An antibody Fv against the 14 kDa subunit of replication protein A

The target was the 14 kDa subunit of human replication protein A, a complex that binds single-stranded DNA. The site spanned several strands, their adjoining loops and a short helical stretch.

Target sequence: VDMMDLPRSRINAGMLAQFIDKPVCFVGRLEKIHPTGKMFILSDGEGKNGTIELMEPLDEEISGIVEVVGRVTAKATILCTSYVQFKEDSHPFDLGLYNEAVKIIHDFPQFYPLGIVQHD

Starting Fv: VH: EVQLVESGGGLVQPGGSLRLSCAASGFTFSNYAMNWVRQAPGKGLEWVGQIAQKYKGYTTHYAESVKGRFTISRDDSKNSLYLQMNSLKTEDTAVYYCAREDQLDKGLDYWGQGTTVTVSS VL: DIVMTQTPLSLSVTPGQPASISCKSSQSLLDYLGLNKLNWVLQKPGQSPQRLIYEASYRASGVPDRFSGSGSGTDFTLKISRVEAEDVGVYYCMQSYTLPTFGQGTKLEIK

Here is the predicted structure of the unmutated complex.
């Protein structure tokens, strides 16, 4: 009965406080890594920061655009279960456009049920 | 370069009011929680209160000694932090510092130069 | 509120000699990531406070390596391996586990 298949909501930093204890997907640009490797900051497409926490320290260097899957903590941080670095070969990822898509998904849940948290 | 500059200090009578400002530059102000800390003459540092970022609803917390009398606010479009002090008492006499809260360790990583508030008859 | 207790409250040191300051918290500052939310702050005469150490043992940018922090849970220590004249001031420990609280301060003077 583990909830590994529960929908993950794609969110930006402004939505963190609304998703406490919920599984989320967060995409942002790496801004800073704590010296222990257990925390890092991603900025979303609006320039707002989300704090990412790891139970085990990073074992590689990371840079650029990172997608994080995890659960929002009571402190409105994300406890990360997995992450992926985007390859920005010759075409940089359009974080601003991604952010607009995230906002649309949450503004119109009746048309975009992909991993959106249902409410009454 | 991160800079925090407090202003608005002065002499005020007990029961009076005063509004302090802190102008921030050199960083994205809206990404940081902000704190006020004071130091009475010849005494140690005393935390006064804090205000969270917008995504946390600008939630505020206050030391018991100032709760109900002091109000912290911020204007992210002006990169400014404010402290409204009402019903001032002589024990509120202090240098008031604004301080930035680090996003990762939550400590106070940058401090302003301070502004002096004197509450006396 | 978490109470922070510093010892000693005053310290007089001959230049070149070591100094050690203790800070105890009324409850553990160790978080679920294994990080100690303990900071050391220095206020030099006539200046505003500046951060020296964060998370018990990490030096802030520009802090000389003669400053070191250690400890975990409730017991923390700041050490200066060779005190210099510029180290004069008041040292505060501060917890950032919850709403910040400061120790009473330790005044360091040169003998």
């Amino acid at each position: 009965v583990d909830m590994m298949d529960l929908p993950r909501s794609r969110i930006n930093a402004g939505m963190l406080a609304q998703f406490i204890d919920k599984p989320v997907c967060f995409v942002g640009r790496l801004e800073k890594i704590h010296p222990t490797g257990k925390m890092f900051i991603l900025s979303d497409g609006e320039g707002k920061n989300g704090t990412i926490e790891l139970m085990e320290p990073l074992d590689e260097e990371i840079s650029g655009i990172v997608e994080v899957v995890g659960r929002v903590t009571a402190k409105a941080t994300i406890l990360c279960t997995s992450y992926v670095q985007f390859k920005e070969d010759s075409h940089p990822f359009d974080l601003g456009l991604y952010n607009e898509a995230v906002k649309i998904i949450h503004d119109f849940p009746q048309f975009y049920p992909l991993g959106i948290v249902q409410h009454d | 370069e991160v800079q925090l500059v407090e202003s608005g200090g002065g002499l005020v009578q007990p029961g009076g009011s005063l509004r302090l400002s802190c102008a921030a530059s050199g960083f994205t102000f809206s990404n940081y929680a902000m704190n006020w800390v004071r130091q009475a003459p010849g005494k140690g540092l005393e935390w006064v209160g804090q205000i969270a970022q917008k995504y946390k609803g600008y939630t505020t917390h206050y030391a018991e000694s100032v709760k109900g009398r002091f109000t912290i606010s911020r204007d992210d479009s002006k990169n400014s932090l404010y402290l409204q002090m009402n019903s001032l008492k002589t024990e509120d006499t202090a240098v008031y510092y604004c301080a930035r809260e680090d996003q990762l360790d939550k400590g106070l990583d940058y401090w302003g130069q301070g502004t002096t508030v004197t509450v006396s008859s | 509120d978490i109470v922070m207790t510093q010892t000693p409250l005053s310290l007089s040191v001959t230049p070149g000699q070591p100094a050690s300051i203790s800070c105890k918290s009324s409850q553990s500052l160790l978080d679920y990531l294994g990080l100690n939310k303990l900071n050391w702050v220095l206020q030099k005469p006539g200046q505003s406070p500046q951060r020296l150490i964060y998370e018990a043992s990490y030096r802030a940018s520009g802090v000389p390596d003669r400053f070191s922090g250690s400890g975990s849970g409730t017991d923390f220590t700041l050490k200066i391996s060779r005190v210099e004249a510029e180290d004069v001031g008041v040292y505060y420990c501060m917890q950032s586990y919850t709403l910040p609280t400061f120790g009473q301060g330790t005044k360091l003077e040169i003998k």

None of these antibodies was made or assayed, so all structures and binding effects are predictions. Numbering is sequential along each chain. Antibody residues are labelled VH or VL, and unlabelled residues belong to the target.

In the starting model, VH Leu104 lay against target Lys32, His34, Met39, Phe40 and Ile41, while VH Asp102 formed a salt bridge with Lys32. VH Asn31 and VH Gln103 gripped Asn49, VL Tyr32 and VL Leu33 met Glu53, and VL Glu55 hydrogen-bonded to His34. Each mutant was compared with the best design so far, called the parent sequence.

The VH Lys56Gln mutant was expected to bind about as well as the parent sequence and was not kept. Glutamine preserved lysine's hydrogen bond to the Lys75 backbone and added contact with Ala76, suggesting that the positive charge was dispensable.

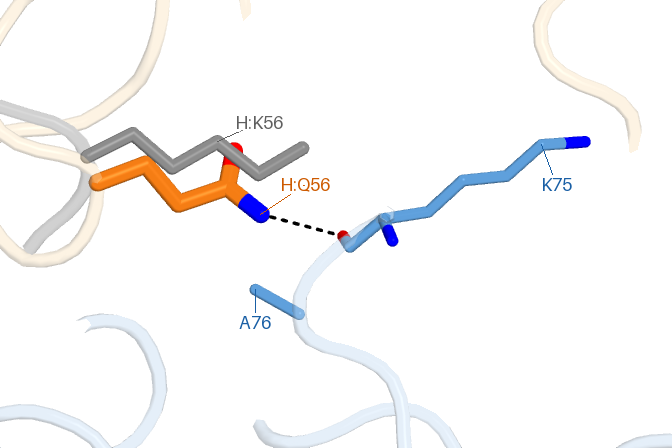
VH Lys56Gln is shown with the old side chain gray, the new one orange, and target Lys75 and Ala76 blue. The close-ups each come from a single predicted structure, whose polar contacts are dashed; some don't hold up in repeat predictions, and the text doesn't count them.

Combining VH Leu104Gln with VL Leu33Trp, VL Lys37Met and VL Tyr58Asn was expected to give a far weaker binder. The complex could not be modelled reliably, leaving the new contacts unknown. Polar glutamine may have suited the hydrophobic Met39, Phe40 and Ile41 poorly, but no single mutation could be blamed.

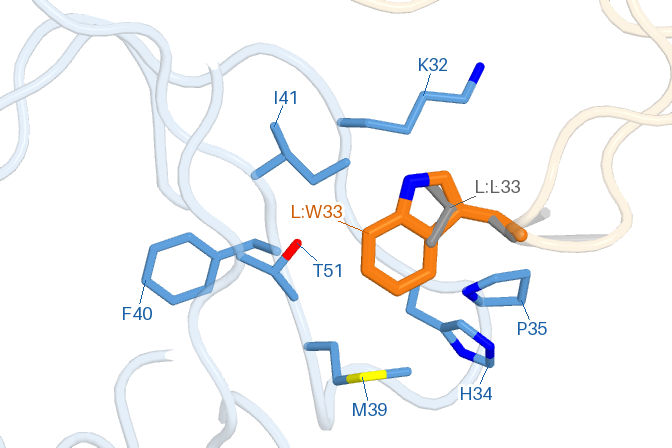
VL Leu33Trp is shown with the parent overlaid on the mutant pose, along with target His34, Met39 and Ile41.

With VH Ser30Arg, VH Lys106Met and VL Pro100Phe, expected binding was essentially unchanged, and the parent sequence stood. Arginine and methionine only grazed the target, and phenylalanine made no lasting contact. New hydrogen bonds elsewhere, to Thr51 and His34, may have offset losses that included the Lys32 salt bridge.

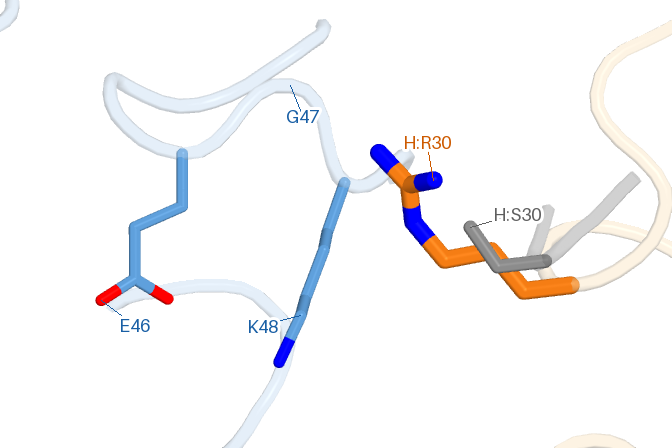
VH Ser30Arg is shown with target Glu46, Gly47 and Lys48.

The mutant carrying VH Lys56Phe, VH Gln103Gly, VL Lys37Pro and VL Tyr58Gly was expected to be a much weaker binder. Its placement on the target was uncertain. The glycines removed side chains that had met Ile41, Asn49, Pro35 and Thr36, and proline may have distorted the VL backbone.

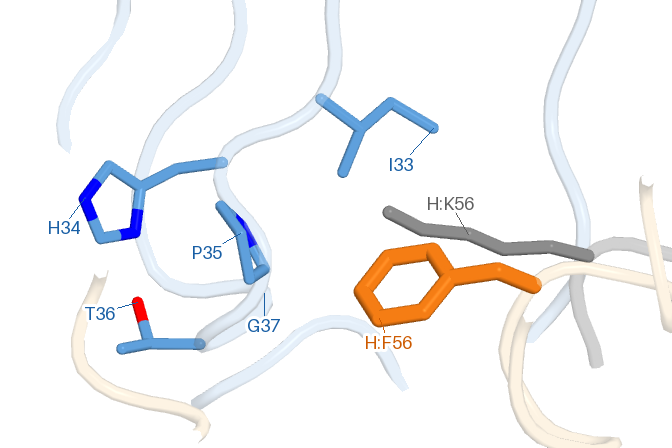
VH Lys56Phe is shown with the parent overlaid on the mutant pose, along with target Ile33 through Gly37.

VH Ser30Arg and VH Lys106Met, now paired with VL Tyr58Phe and VL Thr98Glu, were expected to make a slightly stronger binder. Phenylalanine rested on Pro35 and Thr36 as tyrosine had, suggesting that the ring sufficed without its hydroxyl. The other new side chains made little or no contact, although VL Leu35 now reached His34. All four mutations entered the parent sequence.

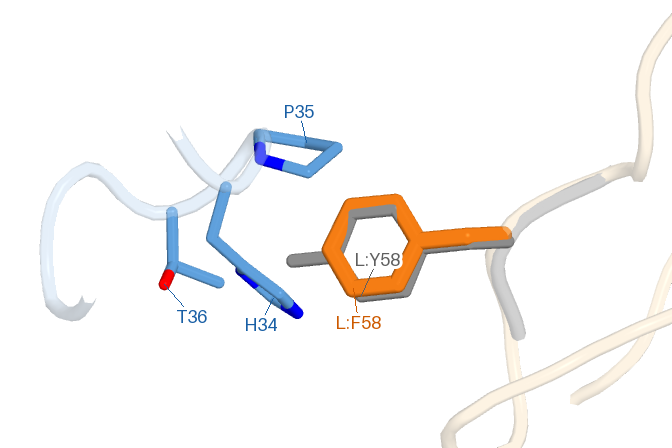
VL Tyr58Phe is shown with target His34, Pro35 and Thr36.

A mutant with VH Tyr55His, VH Lys56Leu, VL Tyr32Asp and VL Phe58Val was expected to be a far weaker binder. Histidine retained contact with Gly14 and Leu16, and leucine kept Ala76 but lost the Lys75 hydrogen bond. The VL mutations looked more costly: aspartate replaced a hydrogen bond to Glu53 with a nearby like charge, and valine fell short of Pro35 and Thr36.

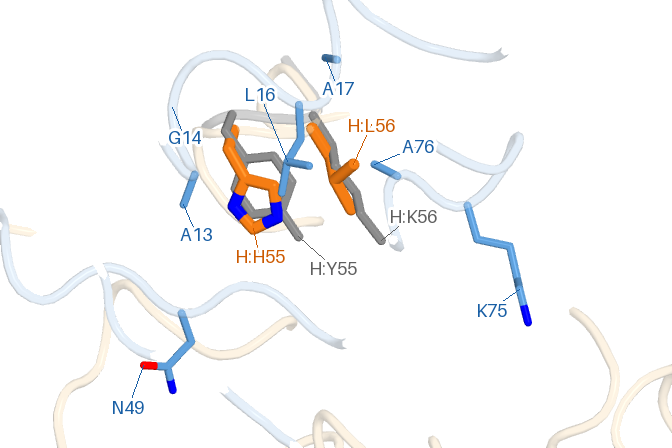
VH Tyr55His and VH Lys56Leu are shown with target Gly14, Leu16, Lys75 and Ala76.

Together, VH Ala52Ser, VH Lys56Leu and VL Leu30Val were expected to yield a stronger binder, which became the parent sequence. Leucine gave up the Lys75 hydrogen bond and merely brushed the nonpolar Leu16, Ala17 and Ala76, while the other two positions stayed out of steady contact. The benefit may have been indirect, since VH Tyr55 gained contact with Ala13 and a hydrogen bond to the Asn49 backbone, and the VH Gln103 backbone bonded to Thr51.

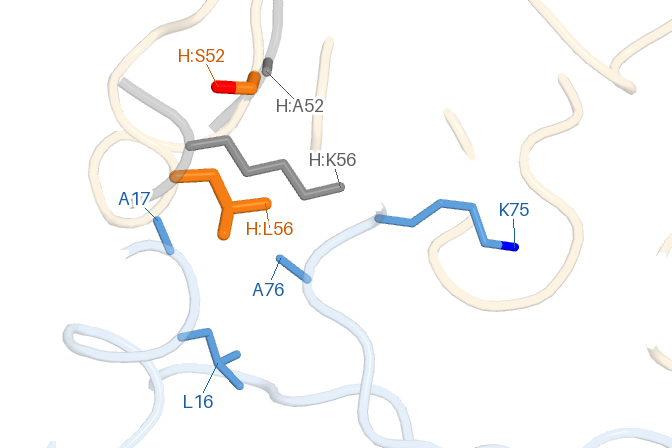
VH Lys56Leu and VH Ala52Ser are shown with target Leu16, Ala17, Lys75 and Ala76.

The single mutant VH Lys54Ser was expected to be a stronger binder and was carried forward. Neither side chain held a target contact, but VH Leu56 settled against Ala76. The lysine had approached target Lys48 in one earlier mutant, so relief of charge repulsion was a possible explanation.

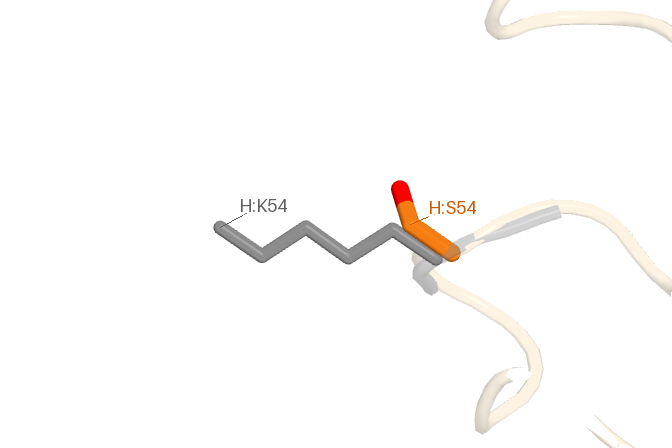
VH Lys54Ser is shown with no target residue near enough to draw.

Introducing VH Arg30His, VL Tyr32Arg and VL Leu33Trp was expected to produce a slightly weaker binder. VH Arg30 had by now formed a hydrogen bond to the Glu46 backbone, and histidine bonded to that of Gly47 instead. VL Arg32 made a salt bridge with Glu53 but lacked tyrosine's packing, while tryptophan exchanged Met39 and Met55 for Leu54 and Leu79. The new contacts apparently did not quite repay those lost.

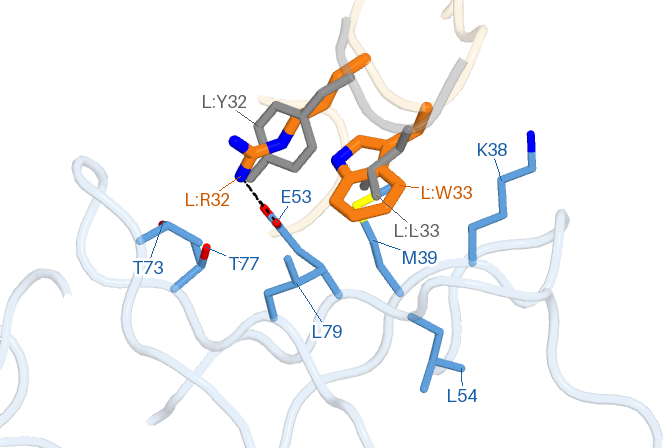
VL Leu33Trp and VL Tyr32Arg are shown with target Met39, Glu53, Leu54 and Leu79.

For VH Asn31Asp, VH Glu101Asp, VH Gln103Val and VL Tyr97Leu, the expectation was a much weaker binder. VH Asp31 lost the hydrogen bonds to the Gly47 and Asn49 backbones, plausibly because aspartate lacks asparagine's amide donor. Valine still touched Ile41 but lost the bonds to Asn49 and Thr51. The other two positions had no stable contact before or after.

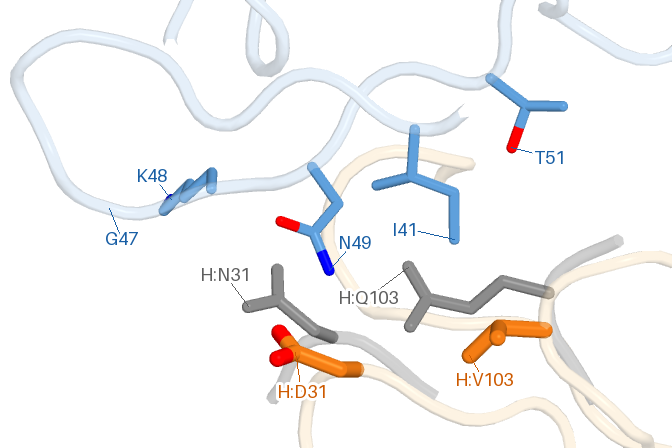
VH Gln103Val and VH Asn31Asp are shown with target Ile41, Gly47, Asn49 and Thr51.

The combination of VH Arg30Asn, VH Gln103Ser and VL Leu33Glu was expected to be a weaker binder. Asparagine lost the Glu46 bond, and the short serine only skimmed Ile41 and Thr51. Glutamate kept the backbone hydrogen bond to Lys38, but it gave up leucine's packing and put a negative charge beside Glu53.

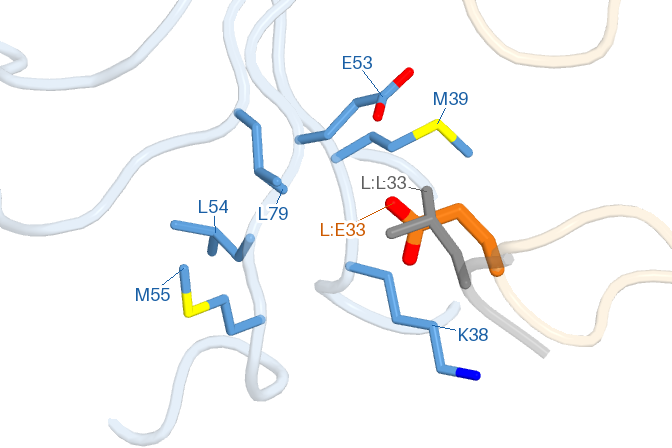
VL Leu33Glu is shown with target Lys38, Met39, Glu53 and Met55.

VH Arg30Ser, VH Glu101Asp, VL Asp31Asn and VL Leu99Gly were expected to leave binding much the same and were not adopted. Of the replaced residues, only arginine had held a contact, so its Glu46 bond seemed to matter little. Elsewhere, new packing on His34 and Pro35 may have balanced losses such as the VL Glu55 hydrogen bond.

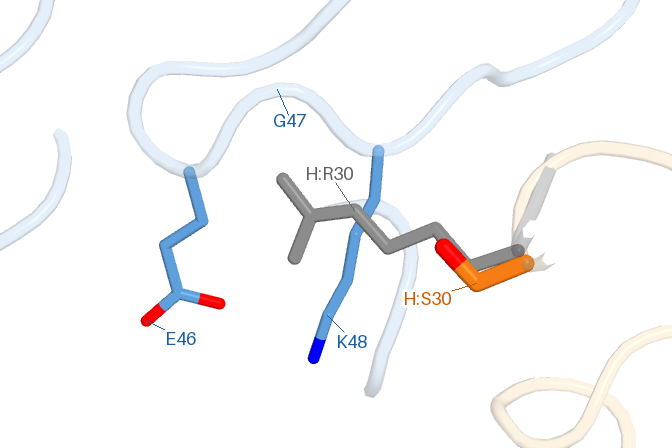
VH Arg30Ser is shown with target Glu46, Gly47 and Lys48.

When VH Arg30Ser accompanied VH Ala33Val and VL Phe58Tyr, a weaker binder was expected. Serine again lost the Glu46 bond, valine made no persistent contact, and tyrosine covered Pro35 and Thr36 as phenylalanine had. These local contacts did not explain the decline, though the VH Gln103 bond to Thr51 also disappeared.

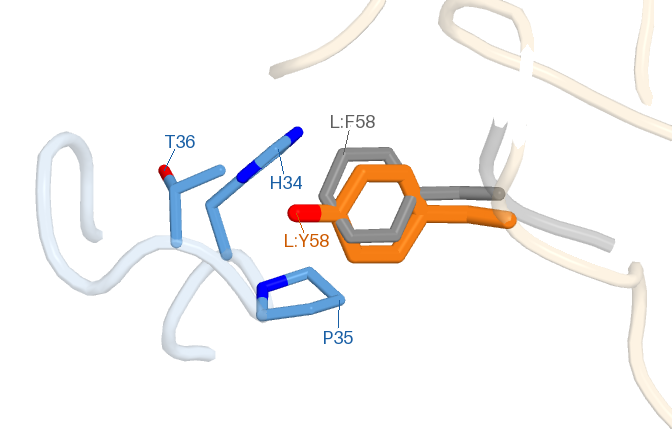
VL Phe58Tyr is shown with target His34, Pro35 and Thr36.

The mutant bearing VH Asn31Gln, VH Tyr55Ile, VL Tyr54Thr and VL Glu55Trp was expected to be a far weaker binder. The longer glutamine lost asparagine's hydrogen bonds, and isoleucine lay against Leu16 and Ala76 without tyrosine's bond to Asn49. Threonine gave up only glancing contacts, while tryptophan kept the His34 bond and added Met39. The losses around Asn49, together with that of the Lys32 salt bridge, seemed the likelier causes.

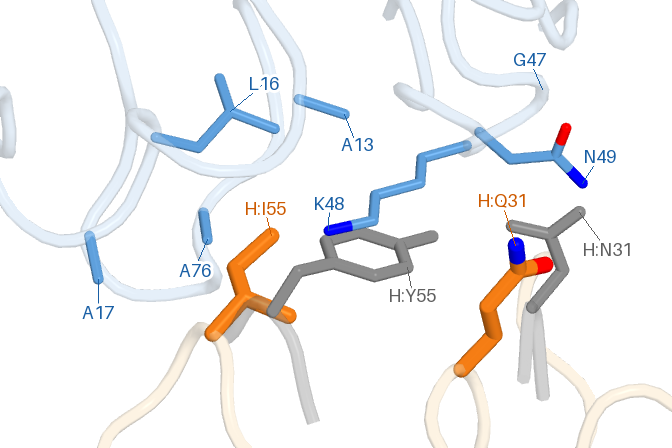
VH Tyr55Ile and VH Asn31Gln are shown with target Leu16, Gly47, Asn49 and Ala76.

The best design carried Ser30Arg, Ala52Ser, Lys54Ser, Lys56Leu and Lys106Met in VH, and Leu30Val, Tyr58Phe and Thr98Glu in VL. Its interface was modelled with confidence, and it was expected to be a far stronger binder than the starting Fv.

Final Fv: VH: EVQLVESGGGLVQPGGSLRLSCAASGFTFRNYAMNWVRQAPGKGLEWVGQISQSYLGYTTHYAESVKGRFTISRDDSKNSLYLQMNSLKTEDTAVYYCAREDQLDMGLDYWGQGTTVTVSS VL: DIVMTQTPLSLSVTPGQPASISCKSSQSLVDYLGLNKLNWVLQKPGQSPQRLIYEASFRASGVPDRFSGSGSGTDFTLKISRVEAEDVGVYYCMQSYELPTFGQGTKLEIK

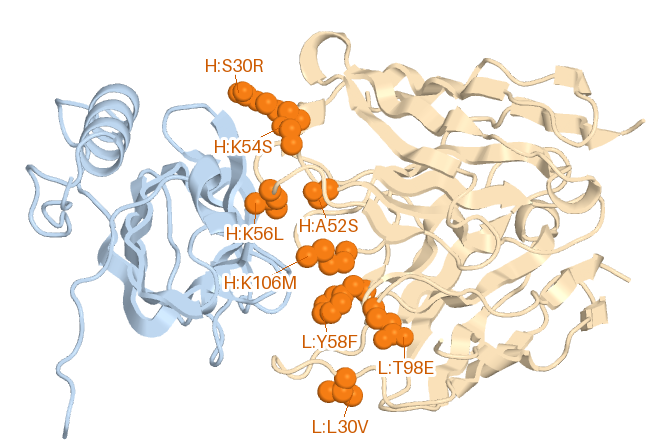
The whole final complex is shown with the target pale blue, the Fv pale orange, and side chains that differ from the start as orange spheres.

The predictions favored hydrophobic VH Leu104 and VL Leu33 around target Met39, with an aromatic ring at VL 58 over Pro35 and Thr36. Around these, they favored hydrogen bonds from VH Asn31, VH Tyr55 and VH Gln103 converging on Asn49, along with VL Tyr32 at Glu53 and acidic VH Asp102 opposite Lys32. Serine in place of lysine at VH 54 was the only gain traced to a single mutation, so the other preferences remained inferences. The predictions disfavored combinations that put acidic side chains at VL 32 or VL 33, shortened VH 103, replaced VH Asn31 or removed the ring at VL 58.